The target is dihydroneopterin aldolase from Neomegalonema.

Target sequence: MTEVQNEYTRILIRDLQISASIGVYHHEKLAFQPILVNIELTLGPDLQARPAVFVPAKMRKQDREYADVVCYASVCEQVERLARDRHTELVETLVEAIAELCLSDGRVEAVRVRVEKTAAVPRARAVGAEILRRRKRV

Starting nanobody, numbered sequentially along the chain rather than by an antibody scheme: EVQLVESGGGQVETGGSLRLSCQASGSTSSILAMAWFRQRPGKEREFVATIIRIIDSTTYGSSVKGRFTISRDNAKSTVYLQMNSLKPEDTAVYYCYAILRDGESWGQGTQVTVSS

Structure prediction before any mutation:
Amino acid sequence: MTEVQNEYTRILIRDLQISASIGVYHHEKLAFQPILVNIELTLGPDLQARPAVFVPAKMRKQDREYADVVCYASVCEQVERLARDRHTELVETLVEAIAELCLSDGRVEAVRVRVEKTAAVPRARAVGAEILRRRKRV
Amino acid sequence: EVQLVESGGGQVETGGSLRLSCQASGSTSSILAMAWFRQRPGKEREFVATIIRIIDSTTYGSSVKGRFTISRDNAKSTVYLQMNSLKPEDTAVYYCYAILRDGESWGQGTQVTVSS
Repeated sequence: MTEVQNEYTRILIRDLQISASIGVYHHEKLAFQPILVNIELTLGPDLQARPAVFVPAKMRKQDREYADVVCYASVCEQVERLARDRHTELVETLVEAIAELCLSDGRVEAVRVRVEKTAAVPRARAVGAEILRRRKRV
Repeated sequence: EVQLVESGGGQVETGGSLRLSCQASGSTSSILAMAWFRQRPGKEREFVATIIRIIDSTTYGSSVKGRFTISRDNAKSTVYLQMNSLKPEDTAVYYCYAILRDGESWGQGTQVTVSS
């Protein structure tokens, strides 16, 4: 085996419910609708040398214990801002934007993102898109 | 490839201010975030500030929070670091850094010296 160790840390966000500005139809541009967001972050090696984007909003007494932590609350907050602060027409576009947001943290090696509209098709429980994106290394 | 060029370093007295710039060129559409790091004498390189391309979100190291501000000018592909209330311990080489979709890029660094 010529690879580095196979140990991974994954951060999971399951069924994050957001009232989002999304959709191609006129009525969707006038009102928020519910979506579910599922995110899986795979952390790469060398966390110390990478820019950290998802950090706690407030430090605890022992700041060094949180220096290398990917803060899932920060991920949720920034995903909510992305989904609400402007209108996205296609679910695929929002999925890609969330993936790029997650990869903006240099500690994130891969991200799986799923976005589902839960109220868009009455006879379907949910409709949406999912992407797996890996950081490409030289 | 993405090339990063820092400017704005120099010497300033304690309590003073400096503004650093980092101009990005090349495949700048691949930039996901830009950051500043610094290396103080005898210390390892440490995180200073980050700004994300896709959303207005910034993060700061604890030693500079409240005193330094990172910002960007997308039209010029430039990121700034406004450094206020400078202290002698802020003396360091400041490096611009970019996280890319497919890698990373470092600037060559600019010296900041804060005199007593």

Every structure and outcome described here comes from computation, and none from a binding measurement.

The first mutant, R53G in the nanobody's CDR2, underperforms the starting design in silico. R53 forms a salt bridge with E100 on a target helix, whereas glycine makes no lasting contact. Nearby, the binder's I55 also loses its contact with target L82. Both the missing side chain and a more flexible loop could contribute. The starting design remains the incumbent, the best design so far and the one that receives the next edit.

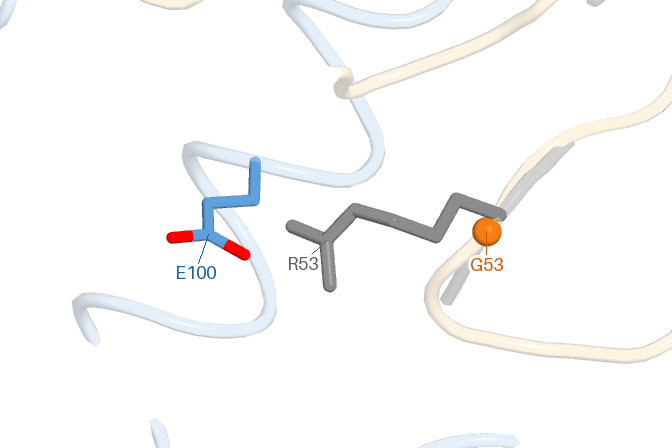
R53G beside target E100, with the old side chain in gray, the new in orange and target residues in blue. Here and below, any dashes link polar atoms that lie close in one sampled model; a bond that most other predictions lack is treated as absent in the text.

I99F, in CDR3, is expected to be a much weaker binder. The isoleucine lies against target S104, G106 and R135, where the end of a helix meets neighboring loops. With phenylalanine, the complex cannot be modelled reliably, so its contacts are unknown. A rigid aromatic ring may be too large for this space.

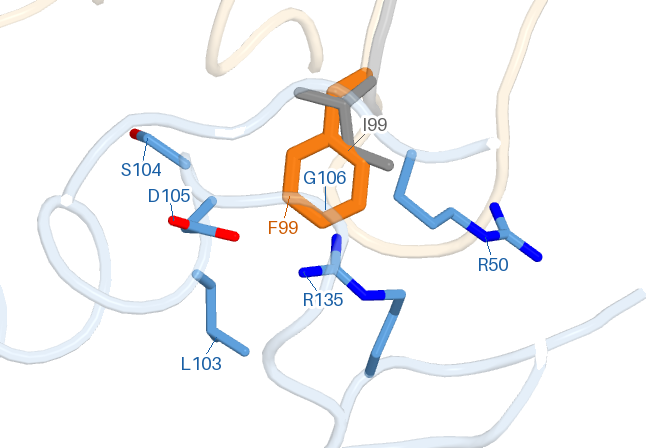
I99F overlaid on the incumbent's pose, with target R50, L103, S104, D105, G106 and R135.

With R53N, predicted binding is essentially unchanged, and the incumbent keeps its arginine. Like glycine, asparagine gives up the salt bridge to target E100 and finds no regular partner. The bridge therefore appears dispensable, and its loss alone is unlikely to explain the glycine result.

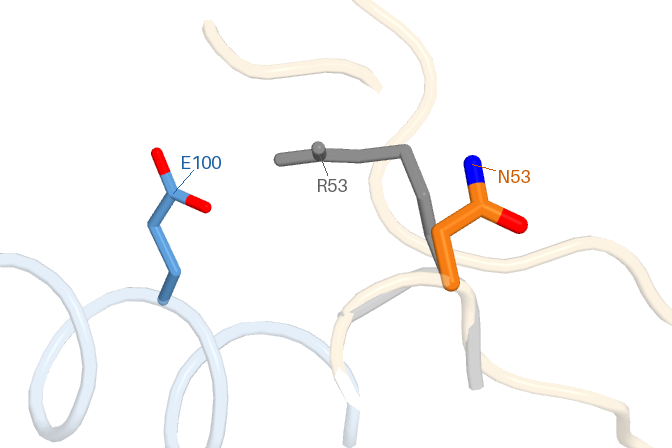
R53N and target E100.

S57E, in CDR2, underperforms in silico. The serine donates or accepts a hydrogen bond at Q78 on a target helix, while the glutamate mutant has no dependable placement on the target. Although target R81 is close, a longer, charged side chain seems a poor substitute for this short polar link.

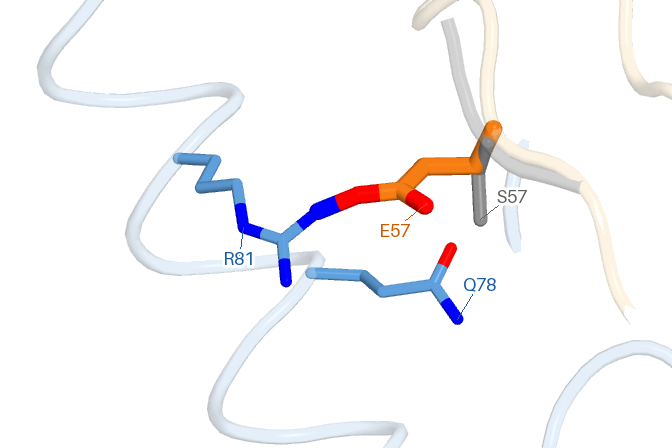
S57E with target Q78 and R81.

The CDR2 edit I52E makes for a far weaker binder in the prediction. I52 rests against target V53, L101 and S104, a largely nonpolar patch. The mutant's binding position is uncertain, but a plausible cause is the cost of stripping water from a carboxylate where no positive partner compensates.

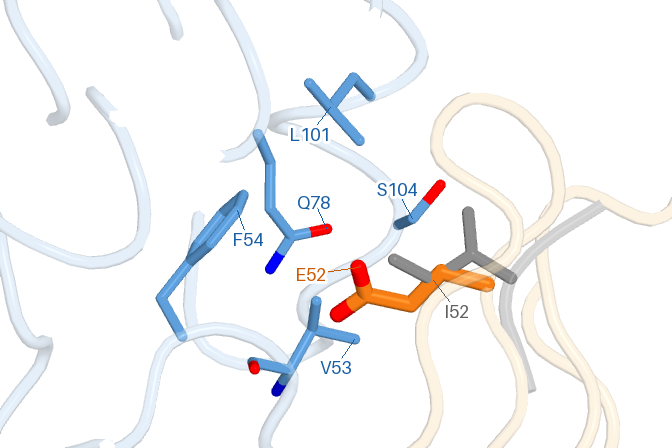
I52E overlaid on the incumbent's pose, with target V53, F54, Q78, L101 and S104.

D56F, also in CDR2, is expected to be a weaker binder. Both residues hydrogen-bond to target R81 through their own backbone, and the ring adds no contact. The contacts thus leave the decline unexplained, though aspartate may suit the loop's shape or the nearby positive charge better.

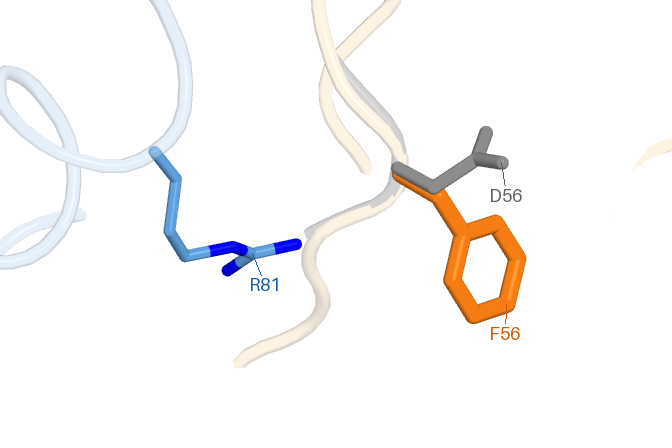
D56F next to target R81.

The R53M mutant underperforms the incumbent in silico. Methionine keeps much of arginine's length but cannot form the salt bridge to target E100, and it settles on nothing else. Glycine, asparagine and methionine all lose the bridge, yet only asparagine holds level. This suggests that the position prefers a polar side chain, charged or not.

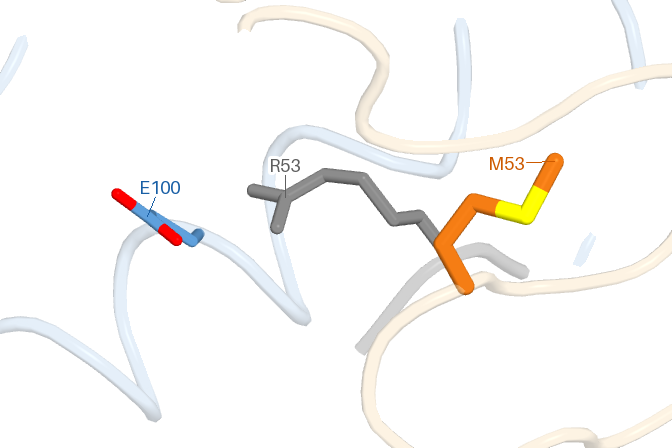
R53M and target E100.

S57A is predicted to bind more weakly. Removing the hydroxyl removes the group that bonds to target Q78, and the model no longer settles on a trustworthy arrangement. Since a smaller and a larger replacement both fall short, serine's particular hydrogen bond probably matters.

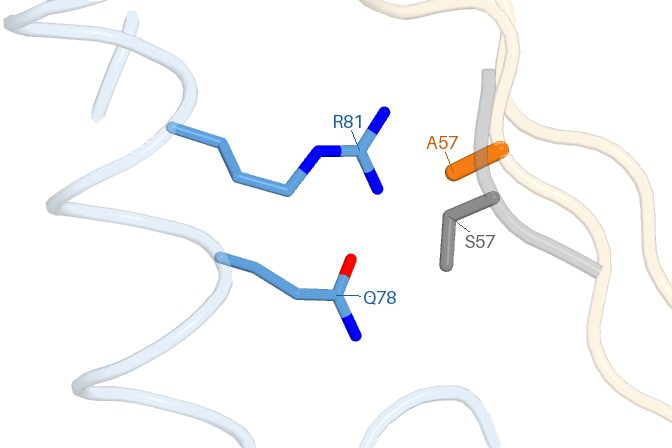
S57A with target Q78 and R81.

I99R underperforms by a wide margin in silico. It puts a long, positive side chain where isoleucine meets target S104, G106 and R135, and no credible bound structure emerges. Repulsion from target R135 and R50 is possible, but excess size would account for both this result and that of phenylalanine.

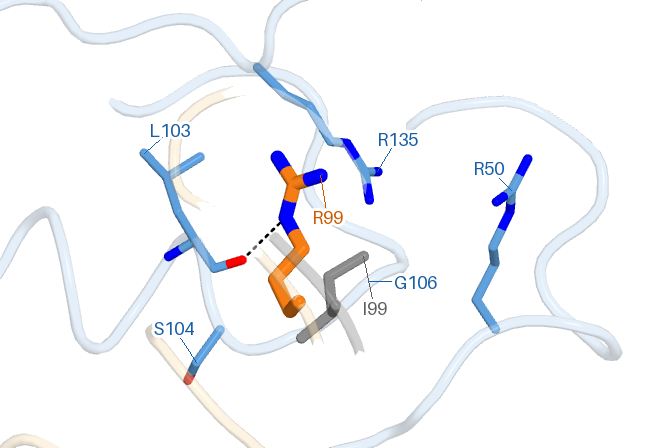
I99R among target R50, L103, S104, G106 and R135.

A35W, at the end of CDR1, is expected to be a far weaker binder. The alanine's methyl group sits against P51 in a target loop. How the tryptophan mutant would dock is unclear, but so large a ring probably occupies the room that the proline needs.

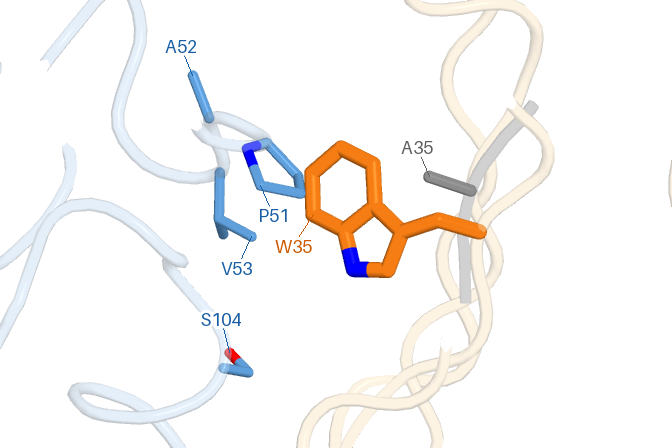
A35W with target P51, A52, V53 and S104.

G103D, in CDR3, outperforms the incumbent in silico and is carried forward. The glycine only grazes target K136, and the aspartate has an equally marginal contact with target V138, so direct contacts do not explain the gain. A negative charge may complement the target's arginine- and lysine-rich tail from a distance, or aspartate may steady the binder's loop.

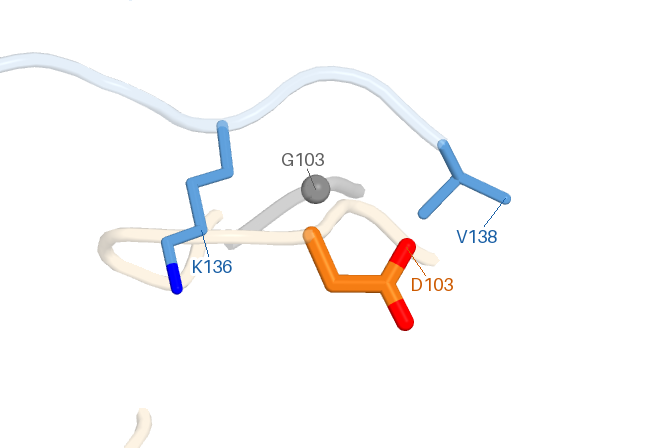
G103D near target K136 and V138.

Adding L32Y in CDR1 gives what is expected to be a stronger binder, and this mutant becomes the incumbent. Tyrosine lies against the same target residues that leucine does in the preceding design: E100, L103 and S104. Its broad ring may cover this helix surface more fully. The gain comes even though the binder's I99 loses touch with target G106.

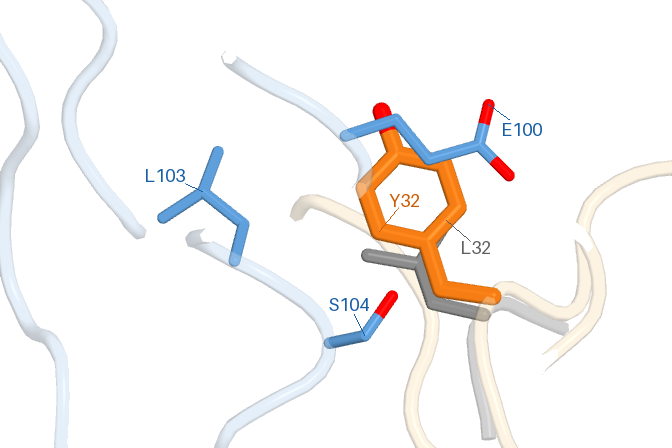
L32Y against target E100, L103 and S104.

T50I, in CDR2, heavily underperforms in silico. Threonine hydrogen-bonds to the backbone of target A52, and isoleucine trades that bond for nonpolar contact with target P51 and V53. Elsewhere, binder F47 loses its contact with target A52, binder T59 no longer nestles against target V53, and binder Y32 swaps its packing against target S104 for a backbone hydrogen bond. The added bulk seems to shift the target loop while leaving its backbone without a polar partner.

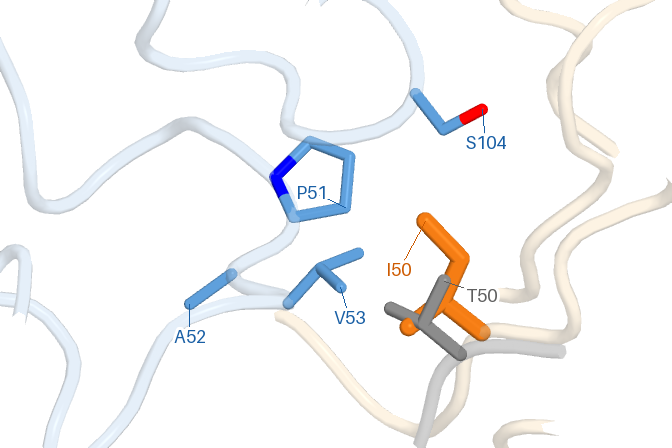
T50I with target P51, A52, V53 and S104.

I52V is expected to be a much weaker binder than the incumbent. At this stage the isoleucine contacts target V53 and S104. Valine is just one carbon smaller, yet the mutant cannot be placed on the target with any certainty. Looser packing is conceivable, but no reliable contacts are available to explain so large a drop.

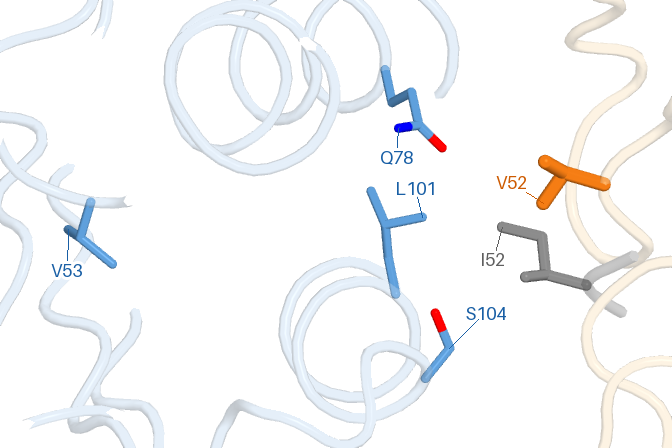
I52V with target V53, Q78, L101 and S104.

I99L outperforms in silico and joins G103D and L32Y in the new incumbent. In the preceding design, isoleucine retains contact only with target R135, whereas leucine reaches target P51, S104, G106 and R135. The binder's R101 also gains a backbone hydrogen bond to target R135. Leucine has the same volume as isoleucine but branches farther from the backbone, which apparently improves the fit without the bulk of phenylalanine or arginine.

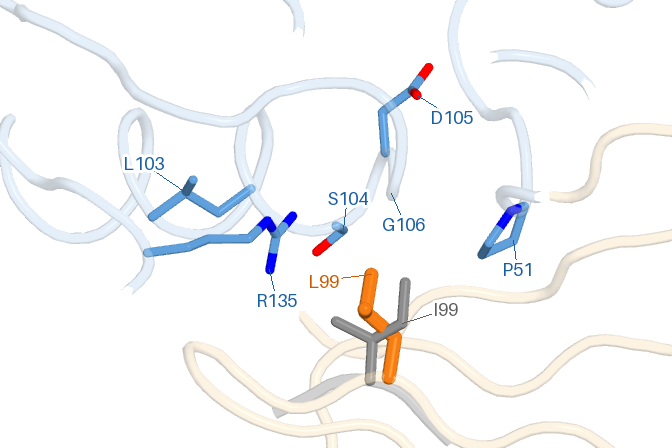
I99L among target P51, L103, S104, D105, G106 and R135.

Y97F, at the base of CDR3, performs on a par with the incumbent in silico and is not kept. Either ring rests against target P51. The aromatic surface therefore seems to provide the contact, with little contribution from the tyrosine hydroxyl.

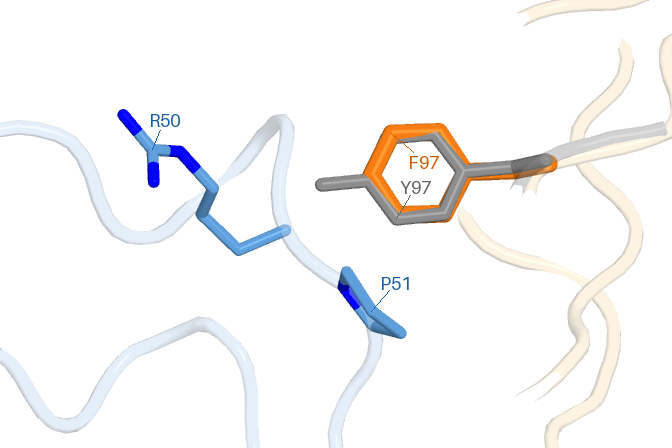
Y97F beside target R50 and P51.

I52V, now made in the design containing L99, leaves predicted binding about the same, so isoleucine stays. Valine preserves the contacts with target V53 and S104. Binder Y32 gains a backbone hydrogen bond to target S104, and binder T50 picks up contact with target P51. Only I99L separates this mutant from the earlier valine mutant, so a better seated CDR3 may make the shorter side chain tolerable. An edit's effect can depend on the rest of the design.

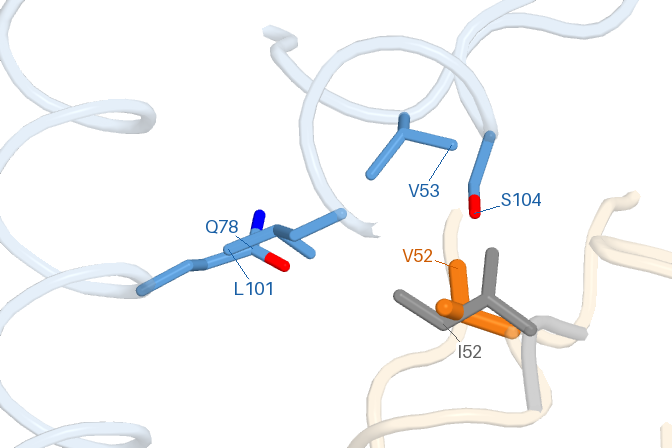
I52V in the L99 design, with target V53, Q78, L101 and S104.

Y32D is expected to be a far weaker binder. The ring's contacts with target E100, L103 and S104 disappear, and a negative charge now sits close to that of E100. In CDR3, binder L100 and R101 both lose their backbone hydrogen bonds to target R135. Lost surface and charge repulsion together probably unsettle this side of the interface.

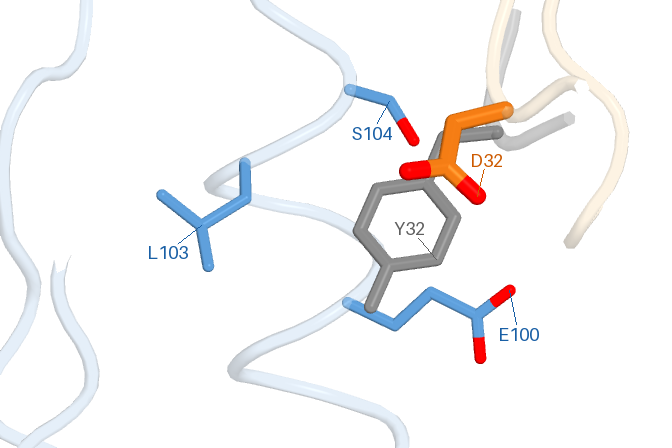
Y32D with target E100, L103 and S104.

The best design overall carries L32Y, I99L and G103D. It outperforms the starting nanobody by a large margin in silico, and its interface is predicted with confidence.

Final sequence: EVQLVESGGGQVETGGSLRLSCQASGSTSSIYAMAWFRQRPGKEREFVATIIRIIDSTTYGSSVKGRFTISRDNAKSTVYLQMNSLKPEDTAVYYCYALLRDDESWGQGTQVTVSS

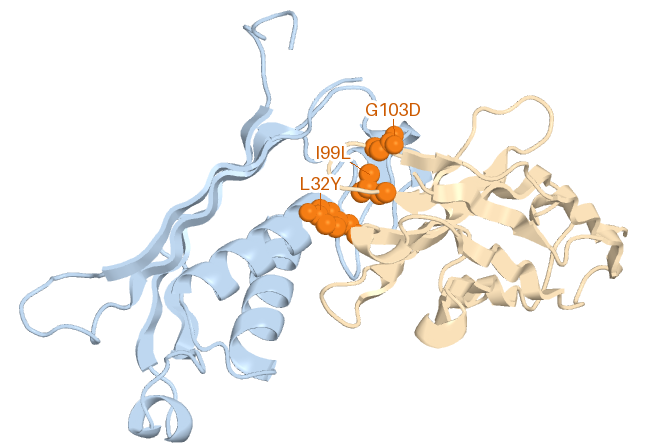
The final complex, with the target in pale blue, the binder in pale orange and the side chains that differ from the start as orange spheres.

For this target, the predictions favor closely fitted nonpolar side chains alongside short hydrogen-bonding ones. On the target helix bearing E100, L103 and S104, they favor tyrosine at binder position 32 over leucine, and strongly over aspartate. Position 99 does best with leucine, which spans target P51, S104, G106 and R135, and poorly with phenylalanine or arginine. Position 52 calls for an aliphatic residue against target V53 and S104. Isoleucine is the safer choice there, valine is tolerated only with L99, and glutamate is one to avoid.

Around the target's P51 loop, the predictions favor a small residue at binder position 35, either tyrosine or phenylalanine at 97, and threonine at 50 for its bond to the backbone of target A52. Added bulk at 35 or 50 is costly. Binder F37, F47 and T59 also line this loop, I54 and I55 cover the target's helices, and E104 pairs with target R50, though none of these is tested by an edit.

Among the other polar positions, the predictions favor serine at 57 for target Q78, aspartate over phenylalanine at 56, and arginine or asparagine over glycine or methionine at 53. In CDR3, they favor aspartate at 103 near the target's basic tail, and designs that preserve the backbone hydrogen bonds to target R135.